Thioredoxin from Anaerolineae: how single and paired substitutions change a designed antibody

Target, Thioredoxin from Anaerolineae: MHNTLEFTSSNFQSQVLDSELPVLVDFGADWCPPCRMLEPIIEQIAGEYATQMRVGSFDVDTYPEIQERYGIMGLPTLILFQKGEPVRFMVGYQPRQRIESQIKPFLNPVPST
Starting antibody Fv, HC then LC, each numbered sequentially from 1: VH: QVQLVQSGAEVKKPGSSVKVSCKASGGTPSGMIISWVRQAPGQGLEWMGWINLILGQTNYAQKFQGRVIITADESSNTAYMELNSLKSEDTAVYYCAKRLIILVKKKGKNVFEMKEIWGQGTMVTVSS VL: DIVLTQTPLSLPVSLGDQASISCRSSQSLVGSNGNTYLHWYLQKPGQSPKLLIYKASNRESGVPDRFSGSGSGTDFTLKISRVEAEDLGVYFCSQRLNFLTMTFGAGTKLELK

Modelled complex:
């Protein structure tokens, strides 16, 4: 079972840019070994913060325009979006604790209803 | 809309440096790349390099490596291009440009469109 | 580096003529997604360059339909079906296959006979 969404050019506007929740996007490619190393970490984070944050992946090989849009030079790159704006860039493989420290300041409180 | 406004014309002596500014205003500056391109009088366009305004990462054309320094001030949405050890051959109009990759809905599909915004150009004259 | 060779360097025309400008790349400009990363610009006297055609054949918004781009791989053509006075200037092809670097052709001056 996957805790992450697949973001594409078709759903990026609605799922990332228009999201009420913060969105963590894992920009990567299948040929990228550090991207594969990061996947289980991103799945863990997605599961833990499911009510506070939307989490998914974006395949840059299929949609390379996204790299130009956000100036993504290296893979993997994590971008945290808030209200459609990138608020944090995390370039390269990073351990879970380091990723969490960067995203936590932007998380909304857990919804009361 | 996004606009790019550059600093004014400069006259420089050989061996000196010039620093041209490019301020982006209007719109949301997320994922912003600013490129620098120059054009000597009567000549074609030369790409010099680019900067990611948020990350500060740069990439320079080989011809300018070691002489060009591109920087950014995120708080003011301004990029700077500094060219050192000026020669008369560096007399040119210097442009900044931003490429916009826009998600739009066409015929019921979301597609990427491309637009570009160019600054007005900054004339730099290098003479003794 | 990818080298772009434009021909001709000067193209004298009469108003109403069809014009055709060629750009040849030293290597293929087709990305892994099948898109072609060749672009065309017009620079009118005293003005900044303006994008006309992106990804070989797509007109930027506001560009008249008398402009068309074609080609694939390494050989590209910009056509103007009926030249108007506002079309005079220098045309550049440009490539950005991997977004990290950018190159321009030498330019083709479209001028009255």
């Amino acid at each position: 079972m996957h805790n992450t969404l697949e973001f594409t050019s078709s759903n990026f506007q609605s799922q990332v840019l228009d999201s009420e929740l913060p969105v963590l996007v894992d920009f990567g490619a299948d040929w990228c070994p550090p991207c594969r190393m990061l996947e289980p970490i991103i799945e863990q984070i997605a599961g833990e913060y499911a009510t506070q944050m939307r989490v998914g992946s974006f395949d840059v090989d299929t949609y390379p325009e996204i790299q130009e849009r956000y100036g993504i030079m290296g893979l993997p790159t994590l971008i945290l979006f808030q209200k459609g704006e990138p608020v944090r860039f995390m370039v390269g493989y990073q351990p879970r604790q380091r990723i969490e420290s960067q995203i936590k300041p932007f998380l909304n409180p857990v919804p009361s209803t | 809309q996004v606009q790019l406004v550059q600093s004014g014309a400069e006259v420089k002596k050989p061996g000196s440096s010039v620093k041209v500014s490019c301020k982006a205003s209007g719109g949301t500056p997320s994922g912003m790349i600013i490129s620098w391109v120059r054009q000597a009088p009567g000549q074609g366009l030369e790409w010099m390099g680019w900067i990611n305004l948020i990350l500060g990462q740069t990439n320079y054309a080989q011809k300018f490596q070691g002489r060009v320094i591109i920087t950014a001030d995120e708080s003011s949405n301004t990029a700077y291009m500094e060219l050192n050890s000026l020669k008369s051959e560096d007399t040119a109009v210097y442009y900044c440009a931003k490429r916009l990759i826009i998600l739009v809905k066409k015929k019921g599909k979301n597609v990427f469109e491309m637009k570009e915004i160019w600054g007005q150009g900054t004339m730099v004259t290098v003479s003794s | 580096d990818i080298v772009l060779t434009q021909t001709p360097l000067s193209l004298p025309v009469s108003l109403g003529d069809q014009a055709s400008i060629s750009c040849r790349s030293s290597q293929s400009l087709v990305g892994s997604n099948g898109n072609t990363y060749l672009h065309w610009y017009l620079q009118k006297p005293g003005q900044s360059p303006k994008l006309l055609i992106y990804k070989a054949s797509n007109r930027e918004s506001g560009v008249p339909d008398r402009f068309s781009g074609s080609g694939s791989g390494t050989d590209f053509t910009l056509k103007i079906s009926r030249v108007e006075a506002e079309d005079l200037g220098v045309y550049f092809c440009s490539q950005r296959l991997n977004f990290l670097t950018m190159t321009f052709g030498a330019g083709t001056k479209l001028e009255l006979k």
The structures here are modelled, and everything said about binding rests on a predicted interface score, not on a measurement.

The first design makes the substitution N33S in the first LC loop. In the starting antibody, LC Asn33 sits against the target's Pro64. As long as N33S is included, the binder is predicted to underperform the starting design, which remains the best design so far. The model doesn't place Ser33 reliably, so its contacts can't explain the drop. One possibility is that the shorter serine fills this spot less well.

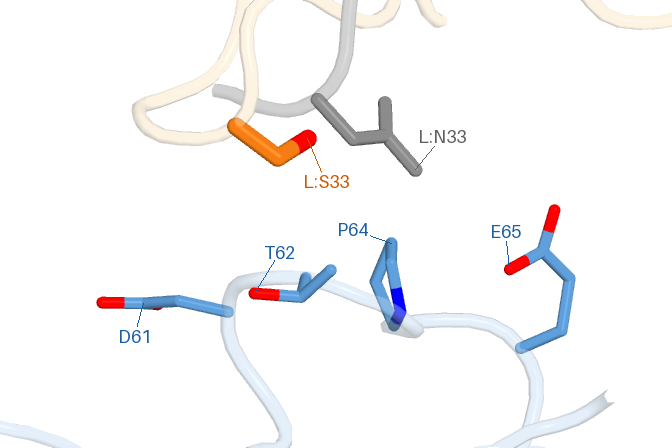
Close-up of LC N33S, with the old side chain in gray, the new one in orange and target residues Asp61, Thr62, Pro64 and Glu65 in blue. Throughout, dashed lines are the polar contacts of just the one model drawn; the description keeps to bonds found in a majority of the models.

The next design combines I101L/N110T, both in the third HC loop. HC Ile101 lies against the target's Glu65, Glu68 and Arg69, and its backbone hydrogen-bonds to Arg69. The HC Asn110 side chain hydrogen-bonds to the backbone of the target's Ser10. In the presence of I101L/N110T, predicted binding to the target appears greatly diminished, and the best design so far is unchanged. Neither new residue is placed with confidence, so the contacts don't show why, and the pair can't be split into separate effects.

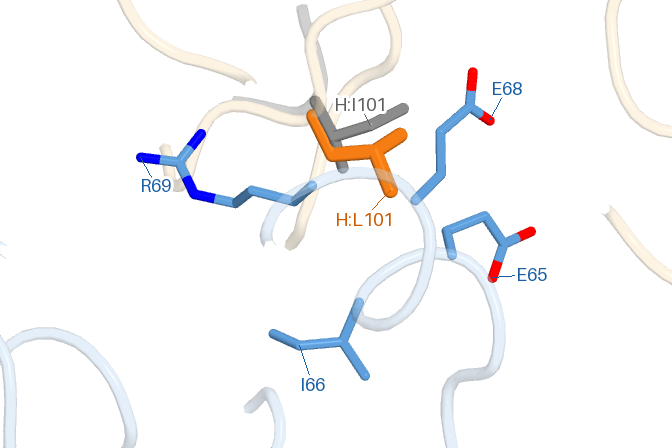
Close-up of HC I101L, with target residues Glu65, Ile66, Glu68 and Arg69.

M114Y comes next, near the end of the same HC loop. The old Met114 has no steady contact with the target. When you put M114Y into the binder, predicted affinity for the target rises by a large margin, and this becomes the best design so far. Tyr114 now rests against the target's Glu65. Nearby, HC Phe112 reaches Tyr63, and the LC Asn33 side chain hydrogen-bonds to the backbone of Thr62. The likely reason is that a large aromatic ring covers target surface that methionine left alone.

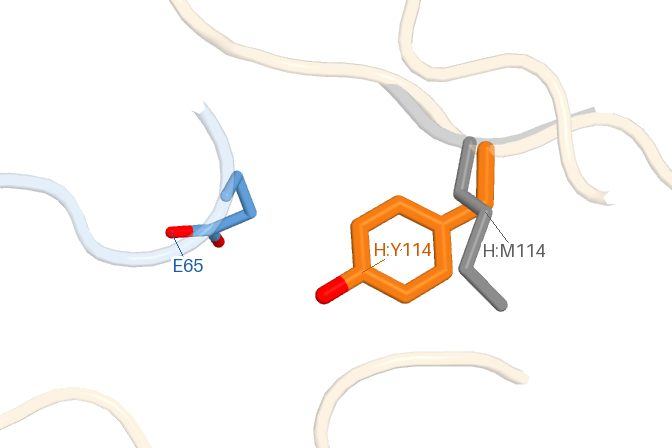
Close-up of HC M114Y, with target residue Glu65.

Y37L changes the first LC loop. LC Tyr37 touches the target's Pro64 and Glu65 and hydrogen-bonds to Glu65. As long as Y37L is included, the binder is predicted to underperform the best design so far, which carries on unchanged. Leu37 makes no steady contact. LC Asn35 picks up a hydrogen bond to Glu65, but that doesn't seem to make up the loss. Leucine's side chain can't hydrogen-bond at all, which probably matters beside a charged glutamate.

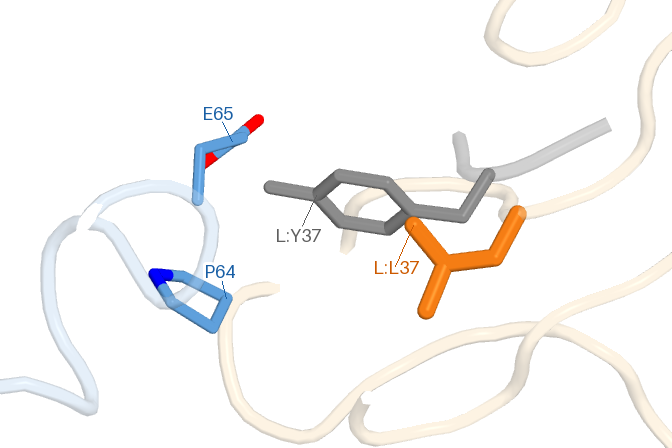
Close-up of LC Y37L, with target residues Pro64 and Glu65.

K55G is in the second LC loop, where Lys55 forms a salt bridge with the target's Glu65. In the presence of K55G, predicted binding to the target appears much diminished, so the best design so far stays put. Gly55 has no steady contact. The simplest reading is that a positive charge facing Glu65 has gone and nothing replaces it.

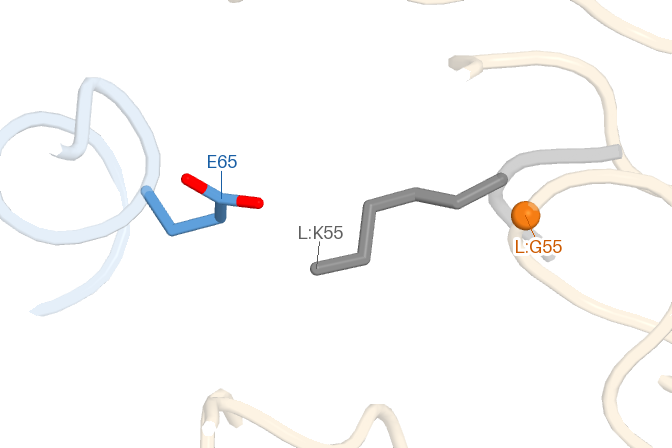
Close-up of LC K55G, with target residue Glu65.

R96A is in the third LC loop. Arg96 lies against the target's Glu68 and forms a salt bridge with it. When you put R96A into the binder, predicted affinity for the target falls sharply, and the best design so far is kept. Ala96 makes no steady contact, and two neighbors lose theirs: HC Phe112 with Tyr63 and LC Leu100 with Met73. Alanine has no charge to offer Glu68, which is probably a large part of the cost.

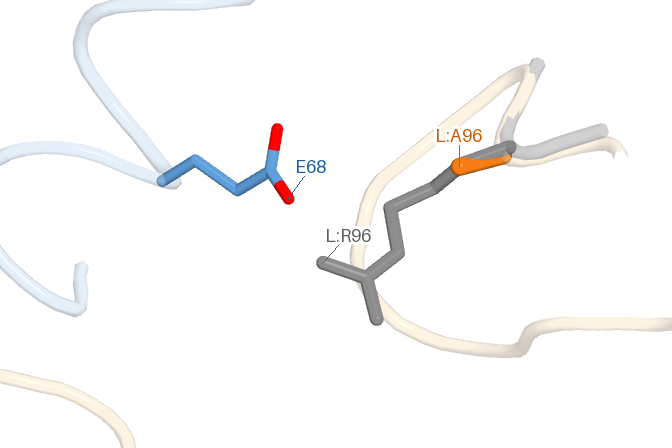
Close-up of LC R96A, with target residue Glu68.

N33Y returns to the first LC loop. In the best design so far, the Asn33 side chain touches the target's Thr62 and hydrogen-bonds to its backbone. As long as N33Y is included, the binder is predicted to fall far short of that design, which still leads. Tyr33 lies against Asp61 and Pro64 instead. LC Asn35 gains a hydrogen bond to Glu65, but LC Tyr37 loses its contacts with that residue, and so does HC Ile101. Tyrosine is probably too bulky here, and its neighbors pay for it.

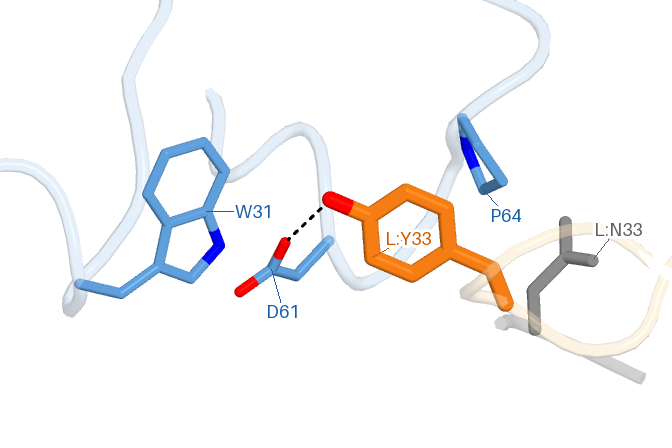
Close-up of LC N33Y, with the old binder laid onto the new pose and target residues Trp31, Asp61 and Pro64 drawn.

N52K/N110S pairs two HC loops, the second and the third. The HC Asn52 side chain hydrogen-bonds to the backbone of the target's Gly71, and that of HC Asn110 does the same with Ser10. In the presence of N52K/N110S, predicted binding to the target appears greatly diminished, and the best design so far stands. Neither Lys52 nor Ser110 is placed reliably. The contacts leave the cause open, and the pair doesn't say which change matters more.

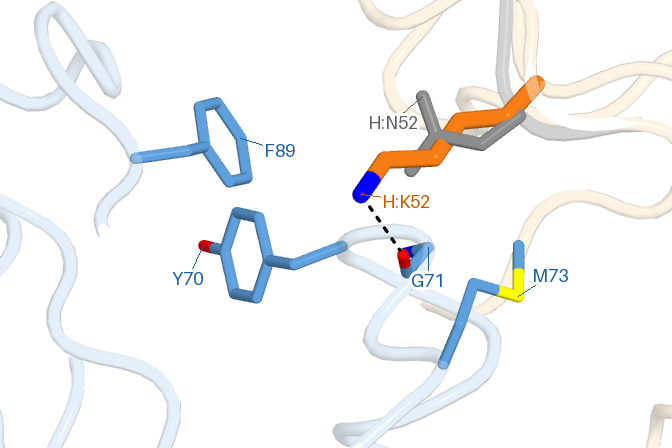
Close-up of HC N52K, with target residues Tyr70, Gly71, Met73 and Phe89.

P29S is in the first HC loop, where Pro29 has no steady contact with the target. When you put P29S into the binder, predicted affinity for the target rises, and this is the new best design so far. Ser29 itself only grazes Arg69, Tyr70 and Glu85. More happens next door: HC Met32 forms a backbone-to-backbone hydrogen bond with Arg69 and reaches Phe89, while the HC Asn52 side chain also bonds to the backbone of Tyr70. Serine lacks proline's rigid ring, which may let the loop settle closer.

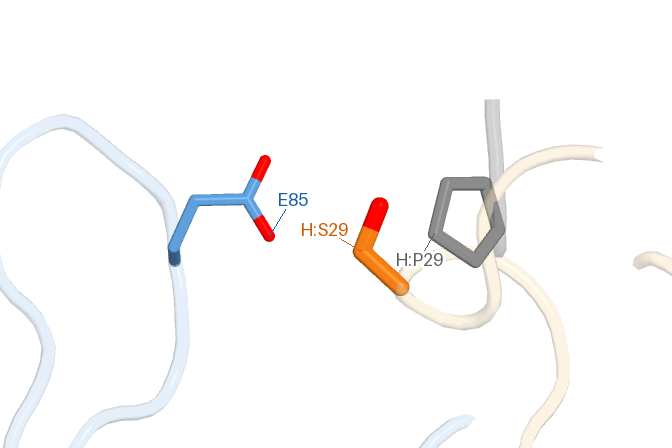
Close-up of HC P29S, with the old binder laid onto the new pose and target residue Glu85 drawn.

N110V tests HC position 110 alone. Asn110 touches the target's Ser10 and hydrogen-bonds to its backbone. As long as N110V is included, the binder is predicted to track the best design so far closely, so that design is retained. Val110 only skims Ser9 and Ser10 and can't replace the side-chain hydrogen bond. HC Leu103 shifts its contact from Gln13 to Arg69. That one hydrogen bond seems to add little in this context.

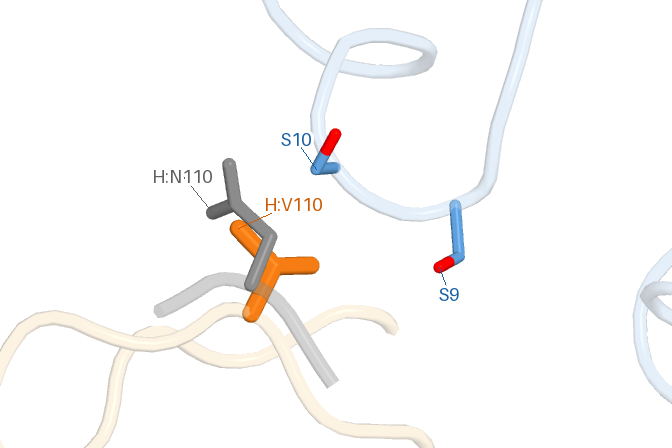
Close-up of HC N110V, with target residues Ser9 and Ser10.

L103V is in the third HC loop, where Leu103 lies against the target's Phe12 and Gln13. In the presence of L103V, predicted binding to the target appears diminished, and the best design so far holds its place. Val103 has only faint contact with Gln13 and Arg69. Valine is shorter than leucine, so it probably covers less of this surface.

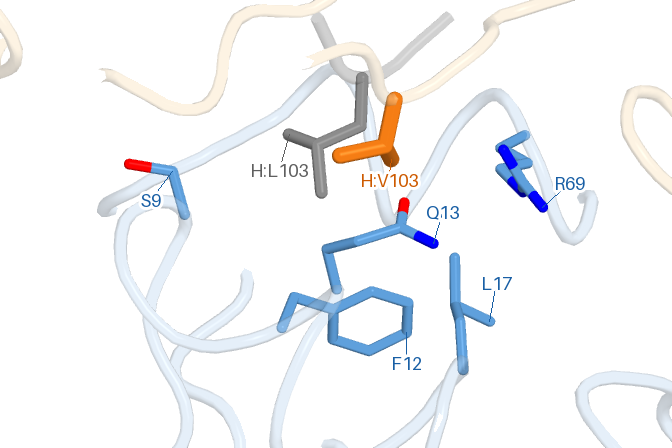
Close-up of HC L103V, with target residues Ser9, Phe12, Gln13, Leu17 and Arg69.

R96D goes back to LC Arg96 and its salt bridge with the target's Glu68. When you put R96D into the binder, predicted affinity for the target falls sharply, and the best design so far is untouched. Asp96 has no reliable placement, so its contacts can't be read. Still, setting a negative charge near Glu68 should cause repulsion where there was attraction.

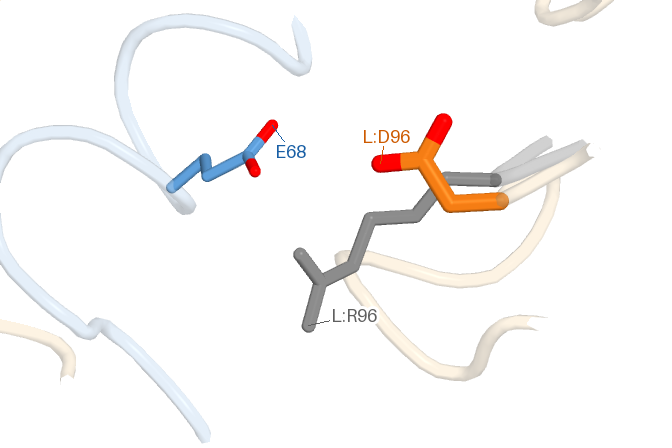
Close-up of LC R96D, with the variant laid onto the earlier design's pose and target residue Glu68 drawn.

The next design joins HC I33S with LC F99V. HC Ile33 touches the target's Glu68 and Gly71; LC Phe99 touches Gln67, Glu68, Ile72 and Met73. As long as I33S/F99V is included, the binder is predicted to outbind the previous best, and it becomes the best design so far. Ser33 is only lightly in contact with Glu68 and Gly71, while Val99 sits against Pro64, Gln67 and Glu68. HC Trp50 now reaches Gly71. Two smaller side chains may allow a closer fit, though the pair doesn't show which one helps.

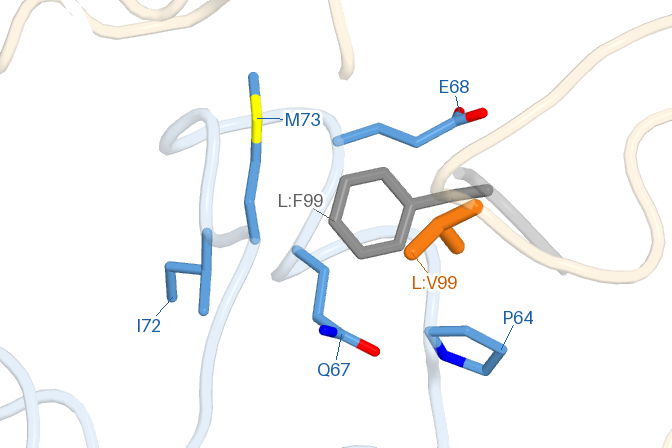
Close-up of LC F99V, with target residues Pro64, Gln67, Glu68, Ile72 and Met73.

I54Y/I101L is another HC pair. Ile54 lies against the target's Phe89; Ile101 touches Glu65, Glu68 and Arg69, with a backbone hydrogen bond to Arg69. In the presence of I54Y/I101L, predicted binding to the target appears greatly diminished, and the best design so far doesn't change. Neither new residue is placed confidently, so the contacts explain little and the blame can't be divided.

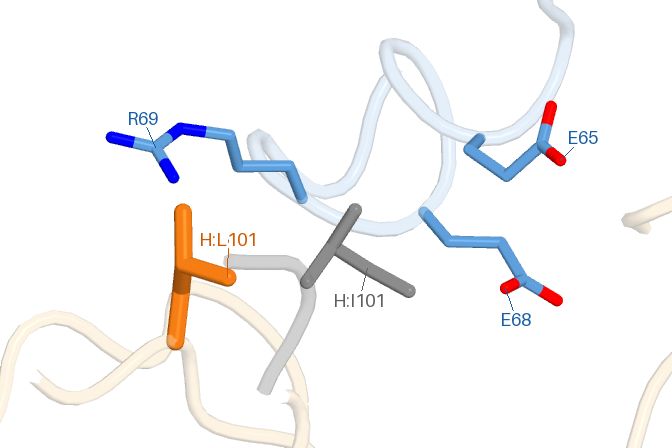
Close-up of HC I101L, with the variant laid onto the earlier design's pose and target residues Glu65, Glu68 and Arg69 drawn.

The best design overall therefore carries HC P29S, I33S and M114Y with LC F99V, and its predicted improvement over the starting antibody is large.
Final antibody Fv, HC then LC: VH: QVQLVQSGAEVKKPGSSVKVSCKASGGTSSGMSISWVRQAPGQGLEWMGWINLILGQTNYAQKFQGRVIITADESSNTAYMELNSLKSEDTAVYYCAKRLIILVKKKGKNVFEYKEIWGQGTMVTVSS VL: DIVLTQTPLSLPVSLGDQASISCRSSQSLVGSNGNTYLHWYLQKPGQSPKLLIYKASNRESGVPDRFSGSGSGTDFTLKISRVEAEDLGVYFCSQRLNVLTMTFGAGTKLELK

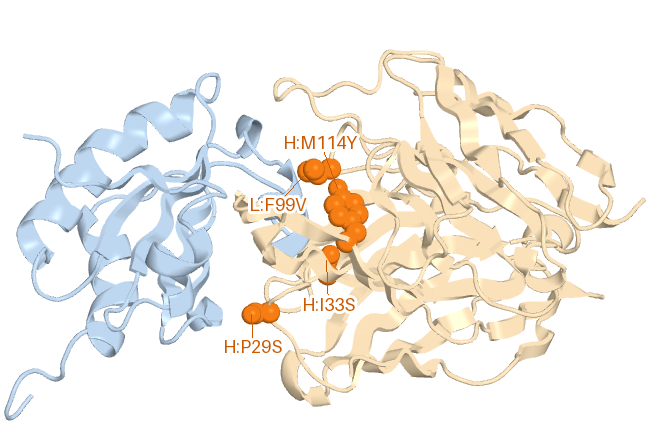
The whole final complex, with the target in pale blue, the binder in pale orange and the side chains that differ from the start as orange spheres.

What does this target want from a binder? The predictions favor answering its acidic helix residues, Glu65 and Glu68. Keep a positive charge at LC 55 for Glu65 and at LC 96 for Glu68; losing either is predicted to be costly, and so is reversing the one at LC 96. Around Glu65, tyrosine suits both LC 37 and HC 114. LC 33 favors asparagine, since both the smaller serine and the much larger tyrosine do worse. HC 103 prefers leucine to the shorter valine. HC 29 does better with serine than proline, even though the serine itself makes little contact. HC 110 tolerates valine on its own, so its hydrogen bond looks dispensable. Small residues at HC 33 and LC 99 work as a pair, but neither has been tested alone. Be cautious at HC 52, 54 and 101: changes there appear only in pairs that fare badly, so keeping Asn52, Ile54 and Ile101 is the safer choice, not a proven need.